Mutating a minibinder against a Chromatiaceae nucleotidyl transferase domain-containing protein

Target sequence: MRIDDLLEQPPPGTAGALGLLRETLEQPFFVTNGDLLTKADFRKILDFHREEESDFTVGAVRYDISVPYGVLLQEDDHIKGIVEKPVYRHDVNAGIYLMNPELRQRIPKGQRTDMTDLMTTLLAEKKRLLTYPIIEYWLDIGRHPDLELARAEFDVHFGEG

Starting binder, 82 residues: RRELLREILEVLERDSEDGEGVGAVADRLLDDDDAEVVALELAEDDDGFVFFVVFEEPDPYVINIFRINEEQRREIERLLRR

Predicted starting complex, target first:
């Protein structure tokens, strides 16, 4: 239970921070967090973005949750159904964004703006937001701090003898 | 510019819980001879200190964003002033 709390940190990519960048951006640009470990090929994502005429492309990683039991569907104390060994499939935000330069103008100055807030605004404006599947190695180190710490501590304690 | 960024990445990795993973995207792009570091910027927002690395490769730009602590901000600021 406490482990789940520590694993709940989302990939960063605060859109508000982009408003602080002074560099002028006149072409589509990628935004990634510094603690993201990936071998994703940015050129392939750019090719997809242009070929599909995307306004905003988000890297997505498949995350499946398998339940090795029958899951009871209940209404109060009444069983209404059973799903045997379900697999719940999700595409999760990989923290890799590619956006057209004019979208940076949608970021309010002086306000905290998460990437989710920006995406919501763009969807309301009927912009074309697409996902790109990341099949290469991907690890968000900030998402699993206890696991990464545990692996490092394991290597120190057991690797030395 | 690239050498400066390598020094800055060492600062970022020093205090990391997993020093091997911080800056991995920037390290990968630095190993690409075609990638150019076009900006290294410090900023501060309501959530704290931010450091930007901007690469131009491939076309388009790649912006790598780091949330940093005050000690890291001071050391990076010192390196940038050289």
């Amino acid at each position: 239970m406490r482990i789940d709390d520590l694993l709940e940190q989302p990939p960063p990519g605060t859109a508000g921070a982009l408003g602080l960048l002074r560099e002028t951006l006149e072409q589509p640009f990628f935004v990634t967090n510094g603690d993201l470990l990936t071998k994703a090929d940015f050129r392939k994502i750019l090719d997809f973005h242009r070929e599909e005429e995307s306004d905003f492309t988000v890297g997505a990683v498949r995350y499946d949750i398998s339940v090795p039991y029958g899951v009871l569907l209940q209404e109060d104390d009444h069983i209404k159904g059973i799903v045997e060994k379900p697999v719940y499939r999700h595409d999760v935000n990989a923290g890799i964004y590619l956006m057209n330069p004019e979208l940076r103008q949608r970021i309010p100055k002086g306000q905290r703006t998460d990437m989710t807030d920006l995406m919501t605004t763009l969807l309301a404006e009927k912009k074309r937001l697409l996902t790109y599947p990341i099949i290469e190695y991907w690890l968000d180190i900030g998402r699993h701090p206890d696991l990464e710490l545990a692996r490092a501590e394991f290597d120190v304690h057991f690797g030395e003898g | 510019r690239r050498e400066l960024l390598r020094e800055i990445l060492e600062v970022l990795e020093r205090d990391s819980e997993d020093g091997e993973g911080v800056g991995a995207v920037a390290d990968r792009l630095l190993d690409d001879d075609d990638a150019e570091v076009v900006a290294l910027e410090l900023a501060e927002d309501d959530d704290g200190f931010v450091f930007f690395v901007v690469f131009e490769e491939p076309d388009p730009y790649v912006i790598n964003i780091f949330r940093i602590n005050e000690e890291q901000r001071r050391e990076i600021e010192r390196l940038l002033r050289r």

The binder lays its third strand, residues 60 to 66, alongside target residues F30 to G34 and pairs with them through backbone hydrogen bonds. On one side, its first two strands cover the target's A17 to E23, a largely hydrophobic stretch of helix and loop. On the other, its second helix meets target L37 to F42. All structures and outcomes here are computed rather than measured, so every effect on binding is a prediction.

Trial 1. Under V25M/I65H, predicted affinity for the target goes down from the starting design. In the second helix, M25 keeps the contact with target F42 and adds a backbone hydrogen bond to L36. In the third strand, H65 trades target V31 and a backbone bond with T32 for contacts with T14 and N33. A polar ring may fit poorly where isoleucine met valine, though the two mutations are not separated here.

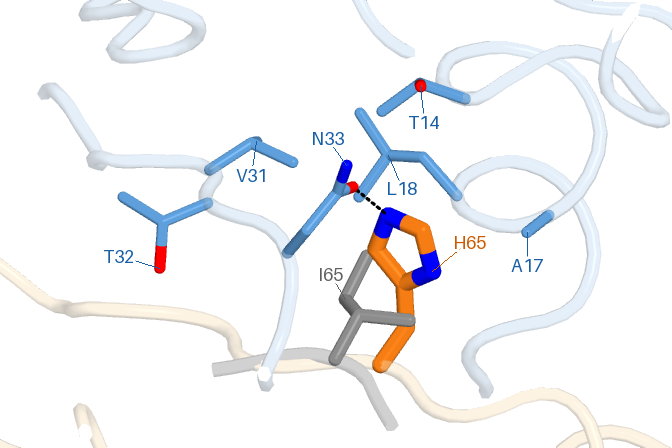
I65H near target T14, V31, T32 and N33, with the old side chain gray, the new one orange and target residues blue. Each close-up shows one of several predicted models, with close polar atoms joined by dashes; some don't hold up in repeat predictions, and the text doesn't count them.

Trial 2. Relative to the running best, still the starting design, E17P/V22Y is predicted to bind better. Both positions lie in the loop before the binder's second helix. Residue 17 has no lasting target contact in either form, while Y22 rests against target G34 and D35, where valine only grazed G34 and I141. The ring may cover more surface and the proline may stiffen the loop, so either could account for the gain. Both are carried forward.

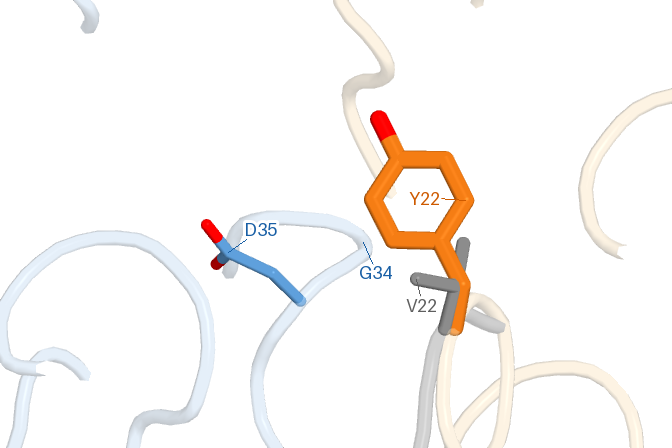
V22Y beside target G34 and D35.

Trial 3. With E41L/D47K, this binder is predicted to grip the target far worse. E41, in the first strand, hydrogen-bonds to the backbone of target R22 and E23, which a leucine side chain cannot do. The binder shifts, L41 ends up against target D4, L6 and L21, and neighbouring binder residues let go of L20 and E23. In the binder's adjoining loop, K47 brings a positive charge up to target R112. Lost hydrogen bonds and repulsion are both plausible causes, and the pair is dropped.

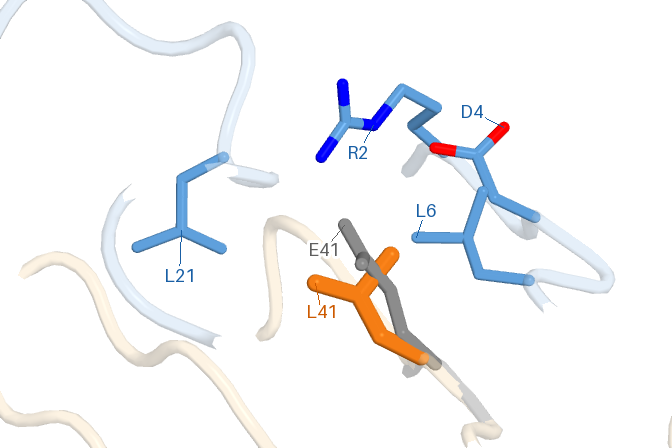
E41L with target R2, D4, L6 and L21, the old binder superimposed on the new pose.

Trial 4. In silico, the I63V variant's predicted affinity is on par with the running best. This third-strand residue keeps its backbone bonds to target F30 and T32 and its contact with L21, giving up L18, L25 and F29 while picking up V31. The position seems to tolerate a smaller branched hydrophobe with the strand pairing intact. The running best is unchanged.

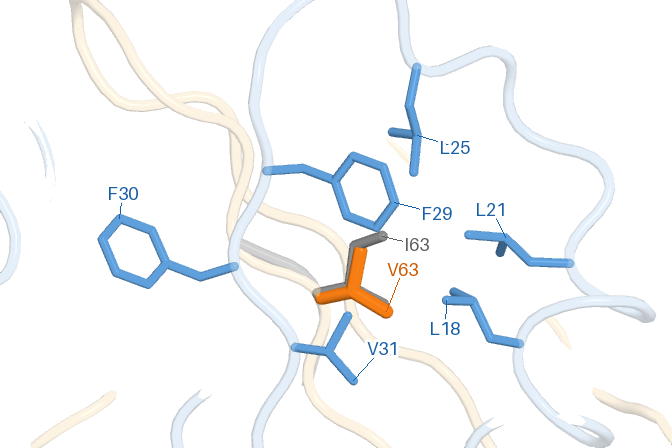
I63V among target L18, L21, L25, F29, F30 and V31.

Trial 5. Under F52I, modelled affinity for the target goes down. From the second strand, F52 spans target A17, L20 and L21, whereas isoleucine reaches only A17. Nearby, binder E41 also loses its hydrogen bond to target E23. The broad aromatic ring appears to be what covers this hydrophobic patch, and F52 stays.

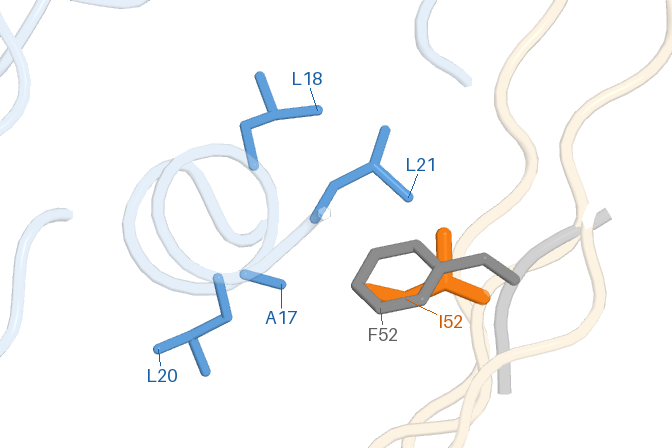
F52I facing target A17, L18, L20 and L21.

Trial 6. Relative to the running best, D47E/F66N is expected to bind worse. The longer acid at loop position 47 turns a marginal contact with target R112 into a salt bridge. At the end of the third strand, however, N66 only brushes target G34, on which the phenylalanine rested. Glycine leaves the backbone exposed for a flat ring to lie on, so that loss may outweigh the ion pair, although neither mutation is tested alone. Neither is kept.

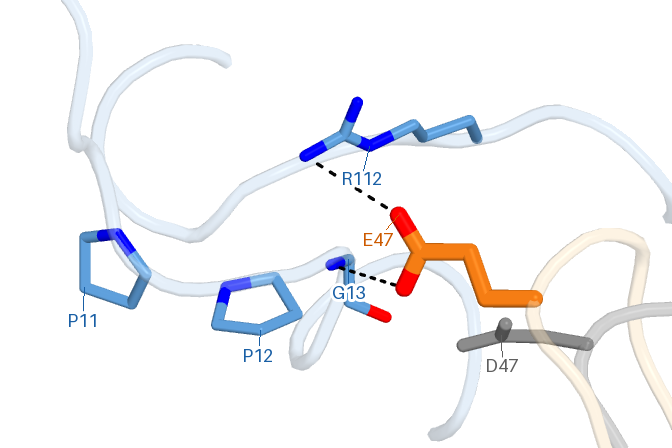
D47E near target P11, P12, G13 and R112.

Trial 7. With Y61P/N64F, this binder is expected to grip the target about the same. Proline is usually awkward in a strand, but P61 retains the backbone bond to target F30 and contacts with L25 and Q27, losing F29. Further along, F64 leans on target T32 in place of asparagine's hydrogen bonds to the T32 and N33 backbone. Elsewhere, binder V54 gains contacts and the second helix loses some. These effects may cancel, and the running best stands.

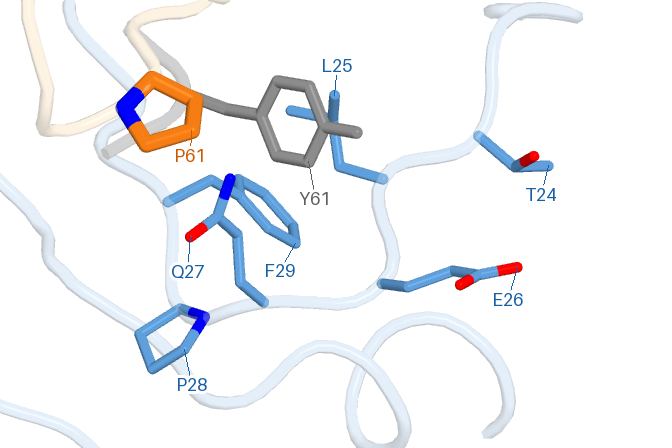
Y61P alongside target T24 to F29.

Trial 8. In silico, the modelled affinity of E56G/P60Q roughly matches the running best. E56, in the second strand, only skims target Q27, so glycine has little contact to lose. At the start of the third strand, Q60 meets target F30 and L46 as proline did. The similar contacts fit the similar outcome, and the pair is not adopted.

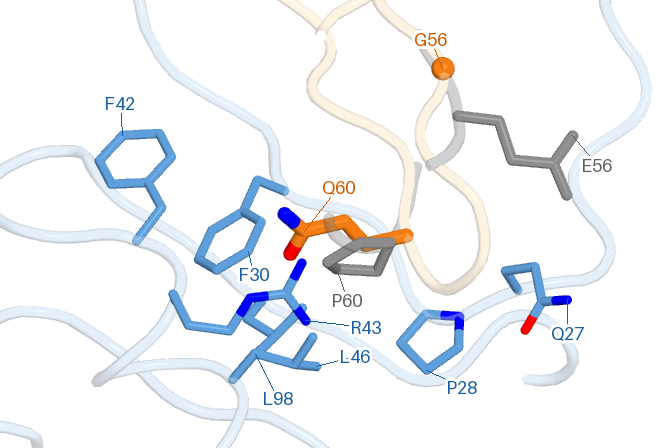
P60Q and E56G with target Q27, F30, F42, R43 and L46.

Trial 9. Under E44Q/V62E, computed affinity for the target goes down. First-strand residue 44 gives up only a faint contact with target L20. In the third strand, E62 still lies against target F30 and F42, but now puts a carboxylate beside aromatic rings that offer it no countercharge. The cost of stripping water from that charge is the likelier explanation, though it is not isolated. Both mutations are discarded.

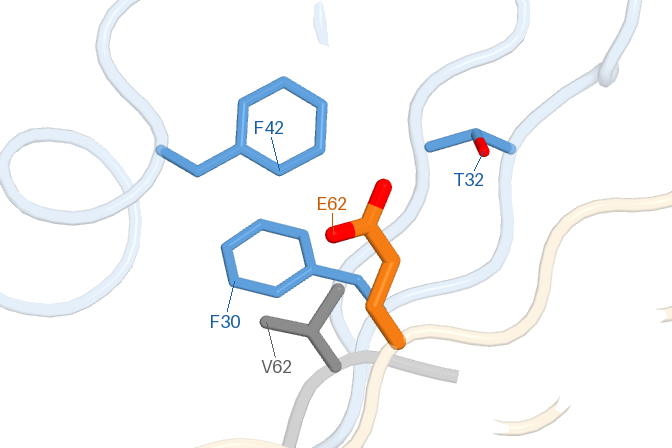
V62E next to target F30, T32 and F42.

Trial 10. Relative to the running best, I65T is predicted to bind worse. Threonine preserves the third strand's backbone bonds to target T32 and G34, but the side-chain contact with V31 disappears. Histidine lost the same contact in trial 1, which suggests that this position needs hydrophobic contact as well as strand pairing. I65 stays.

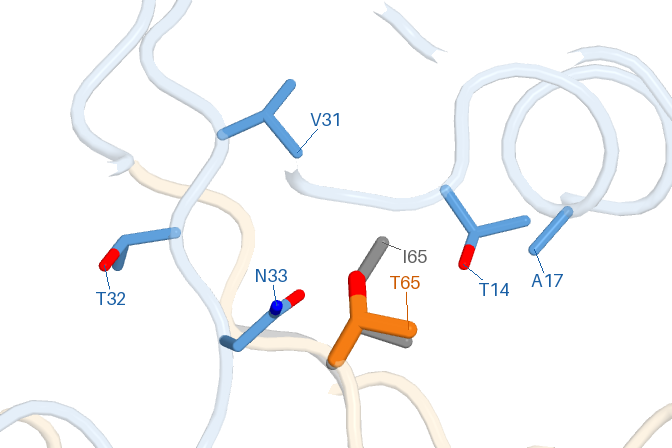
I65T near target T14, A17, V31, T32 and N33.

Trial 11. With P60A, this binder is predicted to grip the target better. Alanine touches the same target residues, F30 and L46, while binder Y61 gains target E26 and binder N64 recovers a hydrogen bond to T32. A small residue free of proline's ring may let the strand settle more comfortably. Glutamine brought no gain alongside E56G, so removing proline may not be enough by itself. P60A joins the running best.

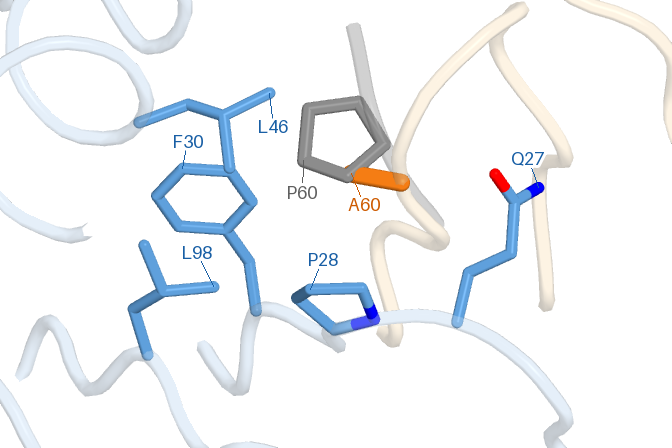
P60A with target Q27, P28, F30, L46 and L98.

Trial 12. In silico, the G21K/F52I variant's predicted affinity declines relative to the running best. Loop residue 21 remains at the fringe of target I141. I52 again holds only target A17, giving up L18, L20 and L21, and binder I63 and I65 lose hydrophobic contacts too. Given trial 5, the missing ring is the probable cause. Neither mutation is retained.

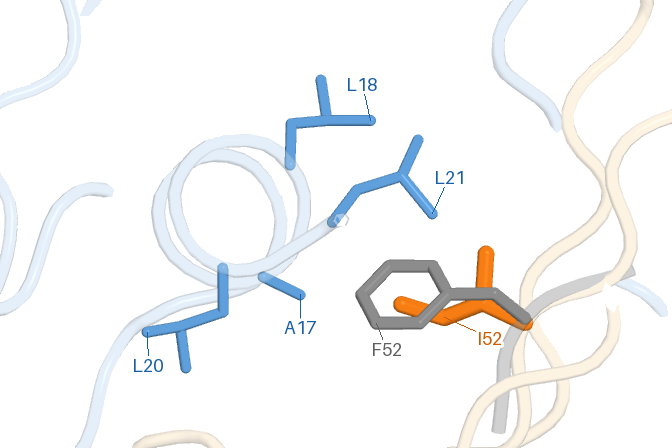
F52I opposite target A17, L18, L20 and L21.

Trial 13. Under D18E/I63V, predicted affinity for the target goes up. In the binder's loop, the longer E18 makes firmer contact with target I141, though it also approaches the like-charged D35. V63 keeps its strand pairing and target L21 but loses L18, L25 and F29. I63V alone was neutral in trial 4, which points toward D18E, but the background now includes A60 and the contacts explain the gain only partly. Both mutations are carried forward.

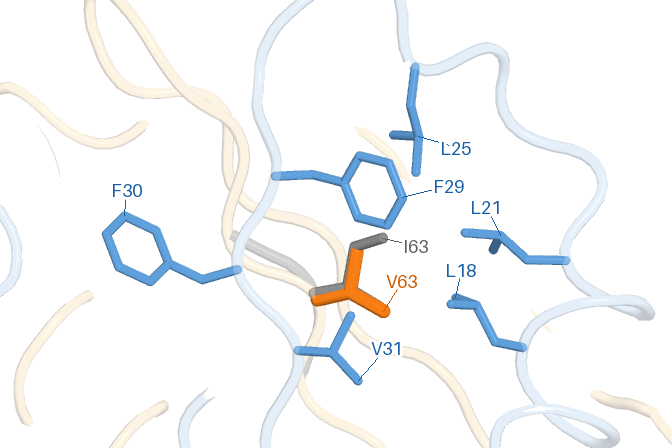
I63V surrounded by target L18, L21, L25, F29, F30 and V31.

Trial 14. Relative to the running best, E41R/A60S is expected to bind far worse. Arginine might seem a good partner for target E23, yet R41 loses the hydrogen bonds to the R22 and E23 backbone and only grazes D5 and L20. S60 keeps target F30 and gains a backbone hydrogen bond with Q27, but loses L46. Serine may share the blame, although both large predicted losses, here and in trial 3, involve replacing E41. The pair is rejected.

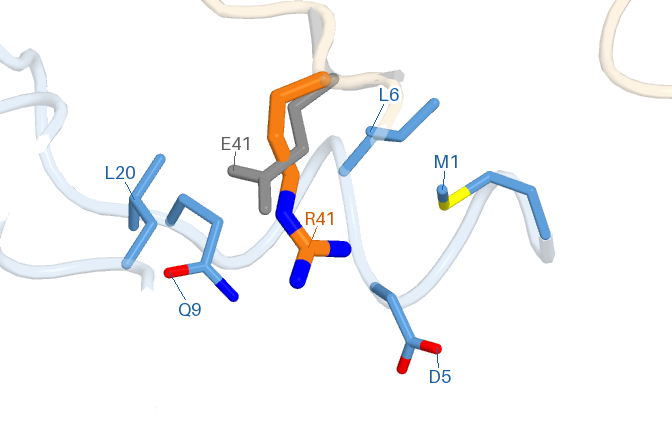
E41R with target M1, D5, L6, Q9 and L20, the old binder superimposed on the new pose.

Trial 15. With P17W/G21W, this binder is modelled to grip the target about the same. Both loop positions previously made only glancing contacts. Now W17 lies against target G142 and L147, and W21 against I141 and F154. The contacts do not explain why the added aromatic surface brings no benefit, and the running best is unchanged.

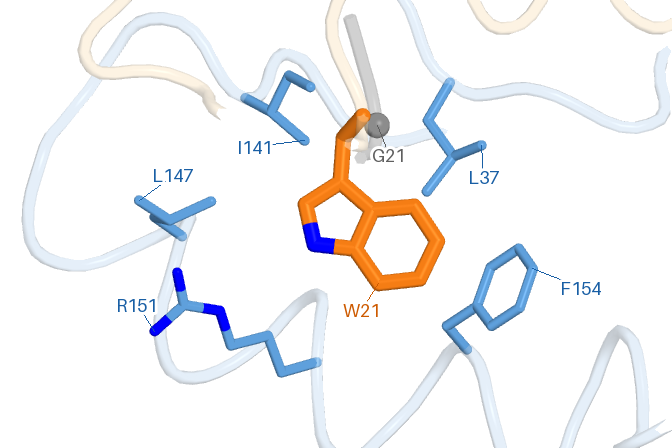
G21W near target L37, I141, L147, R151 and F154.

The best design overall comes from trial 13 and carries E17P/D18E/V22Y/P60A/I63V. It is predicted to bind far better than the start, and its interface is modelled with confidence.

Final binder: RRELLREILEVLERDSPEGEGYGAVADRLLDDDDAEVVALELAEDDDGFVFFVVFEEPDAYVVNIFRINEEQRREIERLLRR

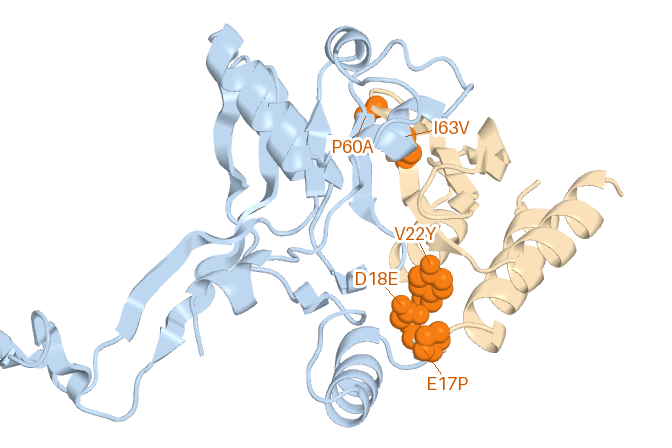
The final complex, with the target pale blue, the binder pale orange and side chains that differ from the start as orange spheres.

The predictions favor a binder strand paired with target F30 to G34 and lined with nonpolar side chains: alanine at 60, valine at 62 against target F30 and F42, valine or isoleucine at 63, isoleucine at 65 against target V31, and probably an aromatic ring at 66. Beside that strand, they favor phenylalanine at binder position 52 across target A17 to L21 and, on the evidence of paired mutations, glutamate at 41 to hydrogen-bond with the target backbone at R22 and E23. In the binder's loop, P17, E18 and Y22 belong to the favored combination, though their separate contributions are unresolved and tryptophans at 17 and 21 add no clear benefit. The predictions argue against polar or charged residues at binder positions 62 and 65, against shrinking F52, and against replacing E41 merely because it sits near another acid.